Editing a nanobody against a Clostridium thioesterase-like protein

The target is a fluoroacetyl-CoA-specific thioesterase-like domain-containing protein from Clostridium.

Target sequence, possibly a single domain: MDFNALFKIGETLVNEYIVKSEDTADFIGNKGVTTLSTPSMIRFIEDTANHIVVDNMPQNYRSVGTKINVEHINPTSINTKVTVKATLVAIEGRKLSYTVEAFNEKCKIGFGIYEQHIINLGNFLSKD

Starting nanobody, numbered sequentially along the chain: DVQLVESGGGLVQPGGSLRLSCAASGDTISKYIMGWYRQAPGKQRELVATINRKGRSAYADSVKGRFTISRDNAKNTVYLQMNSLRPEDTAVYYCNALRYDRDGERYTYWGQGTLVTVSS

Predicted structure:
């Protein structure tokens, strides 16, 4: 099956998140730093890119992240909206490549590259 | 929940054509990735064609160029136009609807199937 026909280079998805207490650096052990943690910003980025796959792919296909290269360049307070933009820039077989950007209500807070592979869930799990 | 009812199956000679319909009720198909699957006796169910919410389609290699999936969101119906039918296309054909909610939980629904027989 040629599933590349289900995607279009330049396709962009925008998701919004509210920074919760569990999304802060304080929650992950950096006590008193009550701003969005870098791991949580990365989670928002991967979640956004995954929605491009699940929104387009039929049953039993998923994606798995294989590369994340991002910079976290500005802080974001609890209860602030974070907007993530993922743009599909390449399809190479089962590999999807994205440029990603994250914004709070004032400025860009992160940017970079995300890569993932499309898998058939039955085949992937049988490989152990 | 969405309920799916397939129709249009039957007996056809090799080289013939059939058009399958999948009528949906209980929810609008505009929210769903739609697909046609088939299962021949003793075989696993296989994906034949899929169409996403943006109207982009993909096909199994065995049917590419012969089958066309389409969706009509206003009529809440998905179609499979099957041309140049071969005996190996004989199967029960199933309609499938797939969506995810905001929490990432997957919802999938199946019809009861319609039999297509291509006799030599």
């Amino acid at each position: 099956m040629d599933f590349n026909a289900l995607f279009k280079i330049g396709e962009t998805l925008v998701n919004e998140y509210i920074v919760k207490s569990e999304d802060t650096a304080d929650f992950i052990g950096n006590k008193g730093v009550t701003t969005l943690s870098t791991p949580s910003m990365i989670r928002f980025i991967e979640d956004t890119a995954n929605h491009i796959v699940v929104d387009n792919m039929p049953q039993n296909y998923r994606s798995v992240g294989t590369k994340i290269n991002v910079e976290h360049i500005n802080p974001t307070s609890i209860n602030t909206k974070v907007t993530v933009k993922a743009t599909l820039v390449a399809i190479e077989g089962r590999k999807l490549s994205y440029t990603v950007e994250a914004f709070n209500e004032k400025c860009k807070i992160g940017f970079g590259i995300y890569e993932q592979h499309i898998i058939n869930l039955g085949n992937f799990l049988s490989k152990d | 929940d969405v309920q799916l009812v397939e129709s249009g199956g039957g007996l056809v000679q090799p080289g013939g054509s059939l058009r399958l319909s999948c009528a949906a009720s209980g929810d609008t198909i505009s929210k769903y990735i739609m697909g046609w699957y088939r299962q021949a006796p003793g075989k696993q169910r296989e994906l034949v064609a899929t169409i996403n919410r943006k109207g982009r389609s993909a096909y199994a290699d065995s049917v590419k160029g012969r089958f066309t999936i389409s969706r009509d969101n206003a009529k809440n119906t998905v179609y499979l136009q099957m041309n140049s039918l071969r005996p190996e296309d004989t199967a029960v054909y199933y309609c499938n609807a797939l969506r995810y909610d905001r929490d990432g939980e997957r919802y999938t629904y199946w019809g009861q199937g319609t039999l297509v027989t291509v006799s030599s």

All structures and binding outcomes here are computational estimates, and none has been measured.

Step 1. Q: What is the expected effect of A58V, in the binder's CDR2, on binding? A: It is expected to diminish binding greatly. Valine rests against the target's Met1 and Leu6, as alanine does, but binder Thr50 loses contact with Leu6, and binder Lys64 loses its salt bridge to target Asp2. The branched side chain probably crowds this spot.

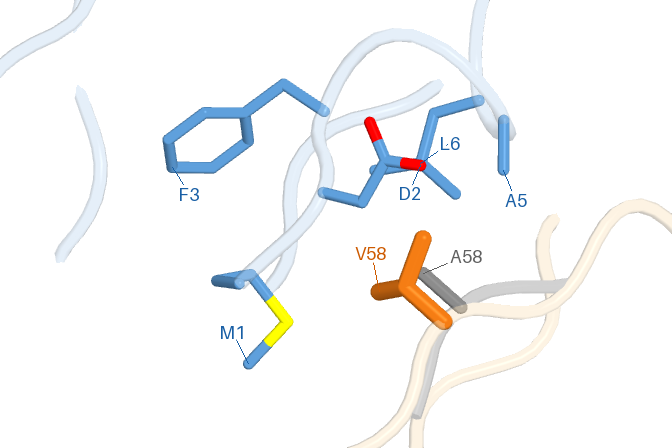
A58V, with the old side chain gray, the new one orange, and target residues including Met1, Asp2 and Leu6 blue. Throughout, dashed lines are the polar contacts of just the one model drawn; the text goes by what most predictions agree on, which may be fewer bonds.

Step 2. Q: Would N96S, in CDR3, leave the nanobody binding any differently from the best design so far? A: No, predicted binding is essentially the same. Binder Asn96 hydrogen-bonds to target Gln59, while the shorter serine makes no lasting contact. That bond seems dispensable, but with nothing gained, Asn96 stays.

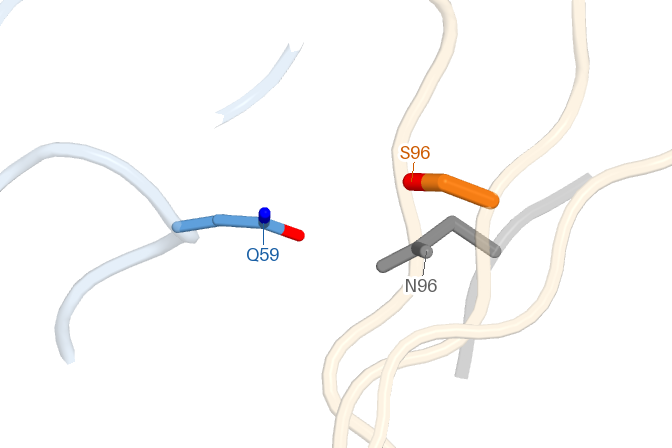
N96S beside target Gln59.

Step 3. Q: Would you expect N52K, in CDR2, to help the binder engage the target? A: No, it is predicted to hinder engagement severely. Binder Asn52 hydrogen-bonds to the target's Leu6 backbone and to Asn56. A long, charged lysine may be unable to replace that compact amide, though the variant cannot be placed reliably on the target, so its contacts are unknown.

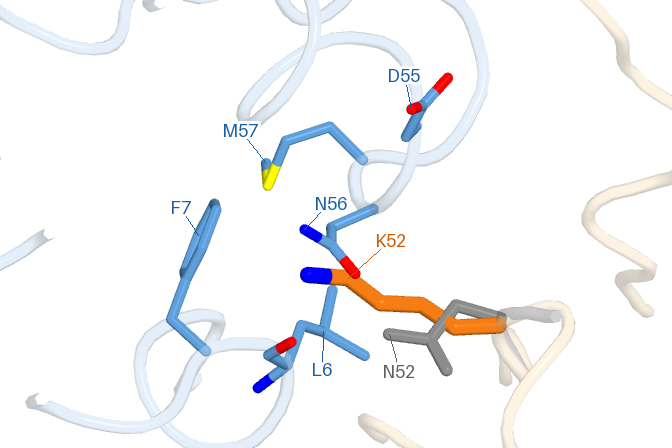
N52K overlaid on the earlier design's pose, with target Leu6, Asp55 and Asn56.

Step 4. Q: What effect should K54D, in CDR2, have on binding? A: It is expected to diminish binding. Binder Lys54 forms a salt bridge with target Glu11, whereas aspartate, sharing the glutamate's charge, finds no stable partner. The binder's Arg56 and Leu98 also lose their packing against target Leu6 and Pro58, respectively. A positive charge appears to suit this position.

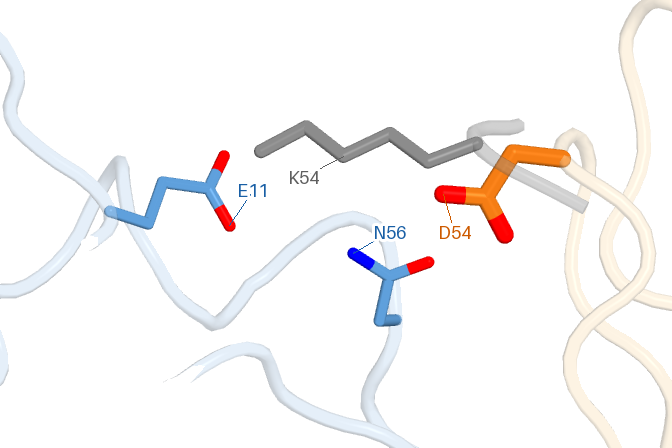
K54D with target Glu11 and Asn56.

Step 5. Q: Would R56K, in CDR2, change how the nanobody binds? A: Yes, it is predicted to bind more weakly. Binder Arg56 lies against target Leu6, hydrogen-bonds to its backbone and pairs with target Glu11. Lysine only grazes the target's Ala5 and Leu6, and a new hydrogen bond from binder Arg106 to target Gln59 does not compensate. Arginine's reach and multiple hydrogen-bond donors probably matter beyond its charge.

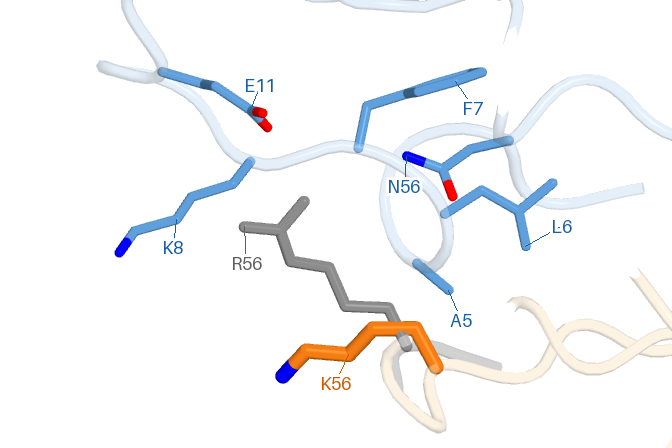
R56K with target Ala5, Leu6 and Glu11.

Step 6. Q: Would you expect S57A+L98N, in CDR2 and CDR3, to help engagement? A: Yes, the pair is predicted to help, and it gives the new best design so far. Binder position 57 only brushes target Ala5 and Leu6, before and after. Position 98 shifts from target Pro58 to Gln59, a plausible neighbour for a polar amide, and binder Arg56 gains contact with target Phe7. Since the edits arrive together, neither can take the credit alone.

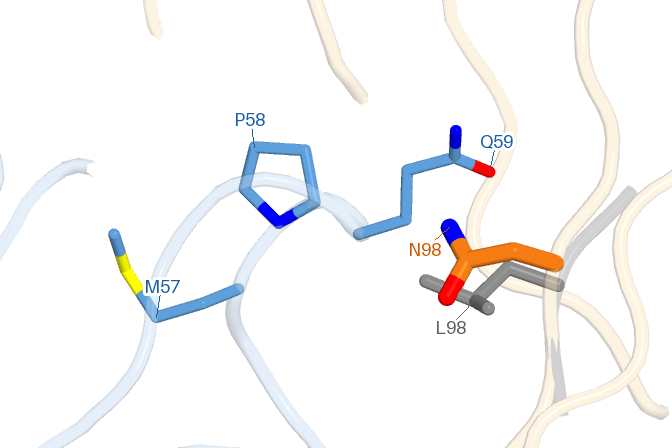
L98N with target Met57, Pro58 and Gln59.

Step 7. Q: What is the expected effect of T108N, in CDR3? A: It is expected to have essentially no effect on binding. Both side chains sit against target Gln59 and hydrogen-bond to it, so one small polar residue seems to stand in for the other. The binder keeps Thr108.

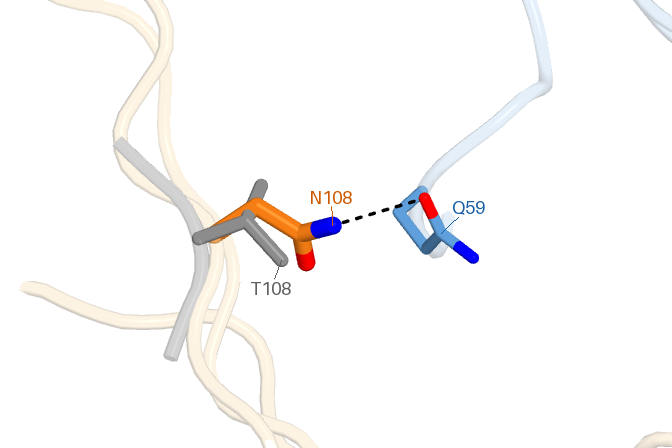
T108N beside target Gln59.

Step 8. Q: Would R56I leave the nanobody binding any differently? A: Yes, far more weakly, by prediction. Isoleucine still touches target Leu6 but gives up the bond to its backbone, along with the target's Phe7 contact and Glu11 salt bridge. Binder Thr50 and Asn52 lose their holds on Leu6 too. Taken with the lysine result, this suggests that arginine supports a whole CDR2 network.

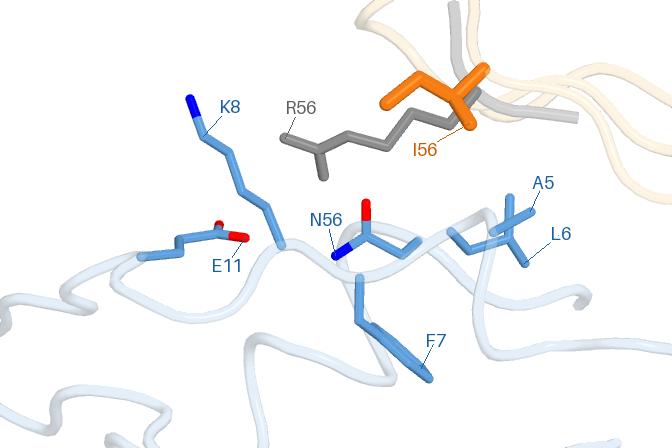
R56I with target Leu6, Phe7 and Glu11.

Step 9. Q: Would you expect T108H to help the binder engage? A: No, predicted engagement seems unaffected. Histidine stays against target Gln59 without threonine's hydrogen bond, which suggests that this bond contributes little. Thr108 remains in the binder.

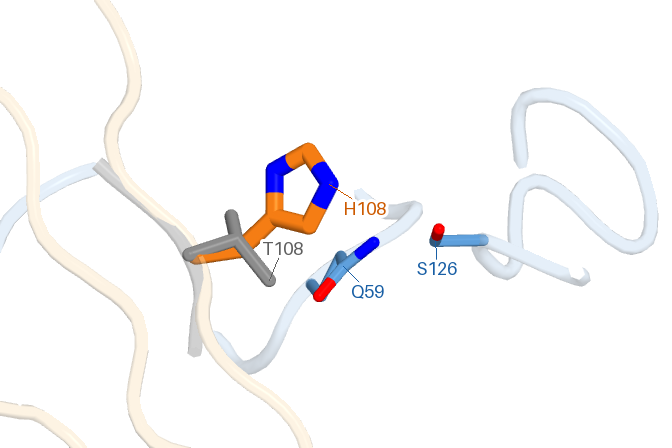
T108H with target Gln59 and Ser126.

Step 10. Q: What should R106L, in CDR3, do to binding? A: It is expected to enhance binding, and the edit is carried forward. Binder Arg106 leans on target Gln59 but brings its positive charge close to target Arg62. Leucine keeps the contact without the charge, and binder Asn98 gains a hydrogen bond to the Gln59 backbone. Relief from repulsion and the added bond may both contribute.

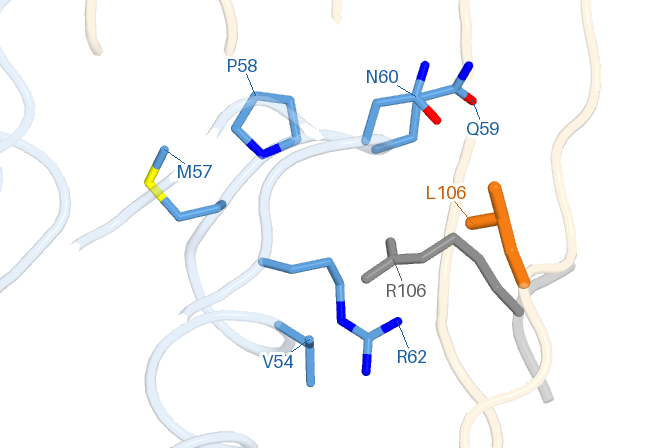
R106L with target Gln59, Asn60 and Arg62.

Step 11. Q: Would A58V+N98S alter binding relative to the best design so far? A: Yes, predicted binding is weaker. Binder Val58 adds contacts with target Phe3 and Ala5, and binder Tyr100 bonds to the backbone of target Asn60. However, Ser98 scarcely reaches target Gln59 and loses the backbone bond, while the binder's Thr50 and Arg56 come away from target Leu6 and Phe7, respectively. Valine also disturbs Thr50 in step 1, but either edit could contribute here.

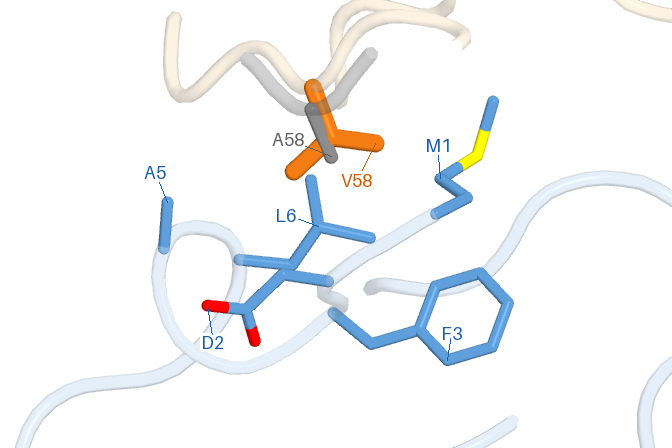
A58V with target Met1, Phe3, Ala5 and Leu6.

Step 12. Q: Would you expect L106F to help engagement? A: No, it is predicted to hinder it. Phenylalanine rests on target Gln59 as leucine does, but binder Asn98 loses its bond to that residue's backbone. The bond is also absent with Arg106, so the more compact leucine may leave room for it to form.

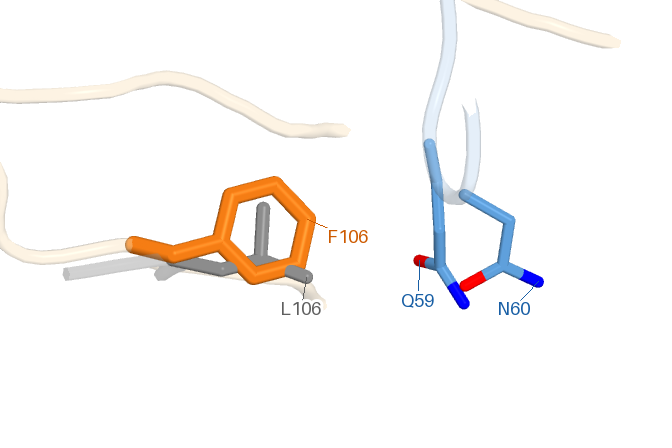
L106F with target Gln59 and Asn60.

Step 13. Q: What is the expected effect of G104F, in CDR3? A: It is expected to enhance binding, and it joins the best design so far. Glycine makes no consistent contact, whereas phenylalanine lies against the target's Asn50, His51, Val54 and Arg62. Binder Tyr100 gains a hydrogen bond to the backbone of target Asn60. Binder Arg102 forms a salt bridge with target Asp47 and bonds through its own backbone to His51. The ring probably covers unused surface and settles the surrounding loop.

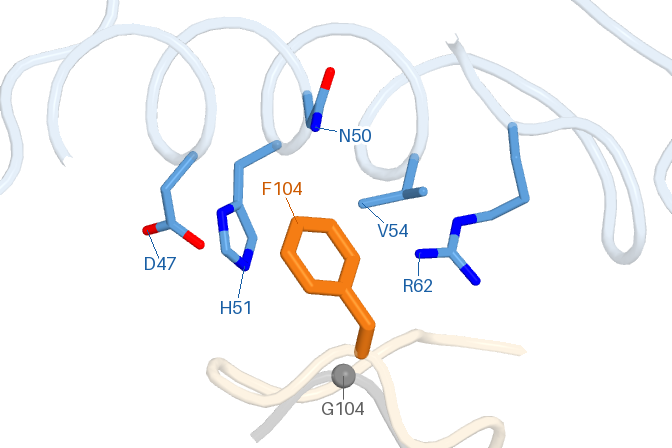
G104F with target Asp47, Asn50, His51, Val54 and Arg62.

Step 14. Q: Would F104R leave the nanobody binding any differently? A: Yes, it is predicted to bind more weakly. Arginine keeps contact with target Asn50, His51 and Val54, though not Arg62, and pairs with target Asp47. Yet binder Arg102 loses its own bridge to Asp47, and binder Tyr100 its bond to target Asn60. The two binder arginines may compete for one partner, and a regained bridge from binder Lys64 to target Asp2 does not make up the difference.

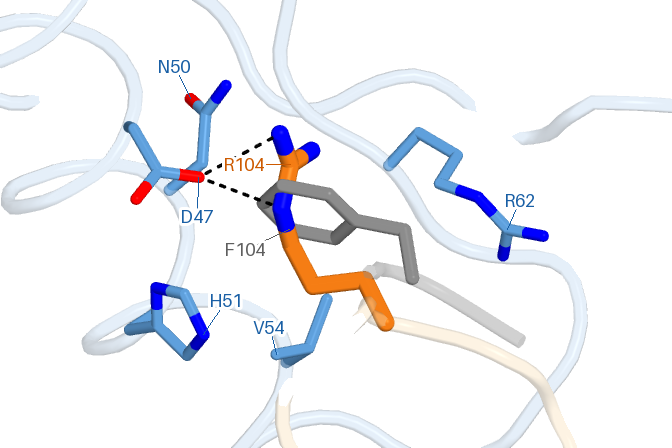
F104R with target Asp47, Asn50, His51, Val54 and Arg62.

Step 15. Q: Would you expect F104K to help the binder engage? A: No, it is predicted to hinder engagement. Lysine forms a salt bridge with target Asp47 but keeps none of the ring's packing. With both charged replacements falling short, covering this surface appears to matter more than pairing with the aspartate.

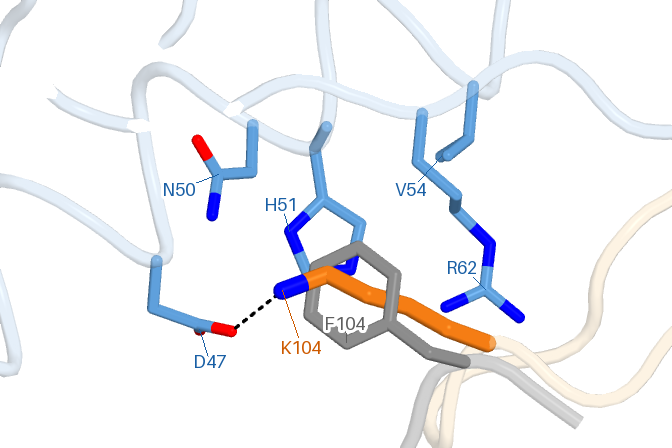
F104K with target Asp47, Asn50, His51, Val54 and Arg62.

The best design overall comes from step 13 and carries S57A+L98N+G104F+R106L. It is predicted to bind far better than the starting nanobody, and its interface is modelled with confidence.

Final sequence: DVQLVESGGGLVQPGGSLRLSCAASGDTISKYIMGWYRQAPGKQRELVATINRKGRAAYADSVKGRFTISRDNAKNTVYLQMNSLRPEDTAVYYCNANRYDRDFELYTYWGQGTLVTVSS

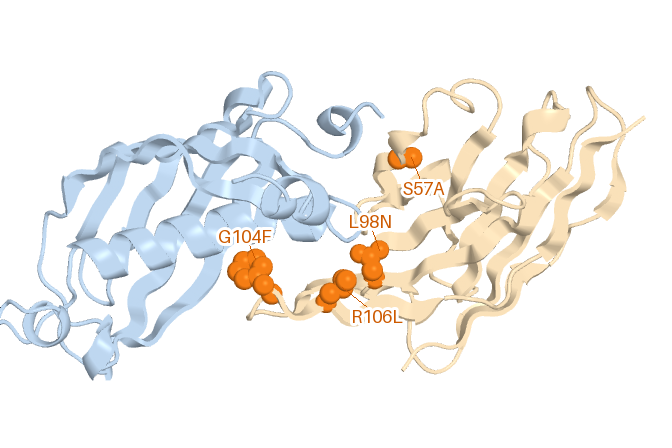
The final complex, with the target pale blue, the binder pale orange, and side chains that differ from the start as orange spheres.

What, then, does this target want from a binder? In CDR2, the predictions favor a compact amide at Asn52 for the target's Leu6 backbone and Asn56, and a positive Lys54 facing target Glu11. They also favor Arg56, which engages both Leu6 and Glu11, and a small Ala58 against target Met1 and Leu6. The binder's Ile33, Leu47 and Thr50 add packing nearby, though no edit tests them.

In CDR3, the predictions favor an aromatic Phe104 on the target patch formed by Asn50, His51, Val54 and Arg62, with binder Tyr100 and Arg102 making polar contacts alongside. Against target Gln59, they favor an uncharged, medium-sized Leu106, accompanied by Asn98, whose separate contribution is unresolved. Binder positions 96 and 108 tolerate the polar replacements tried.

The predictions argue against lysine at binder position 52, an acid at 54, lysine or isoleucine at 56, valine at 58, a positive charge in place of Phe104, and arginine or phenylalanine at 106. Several of these also cost contacts made by other binder residues, so judge each edit by what happens to its neighbours as well as by what it touches.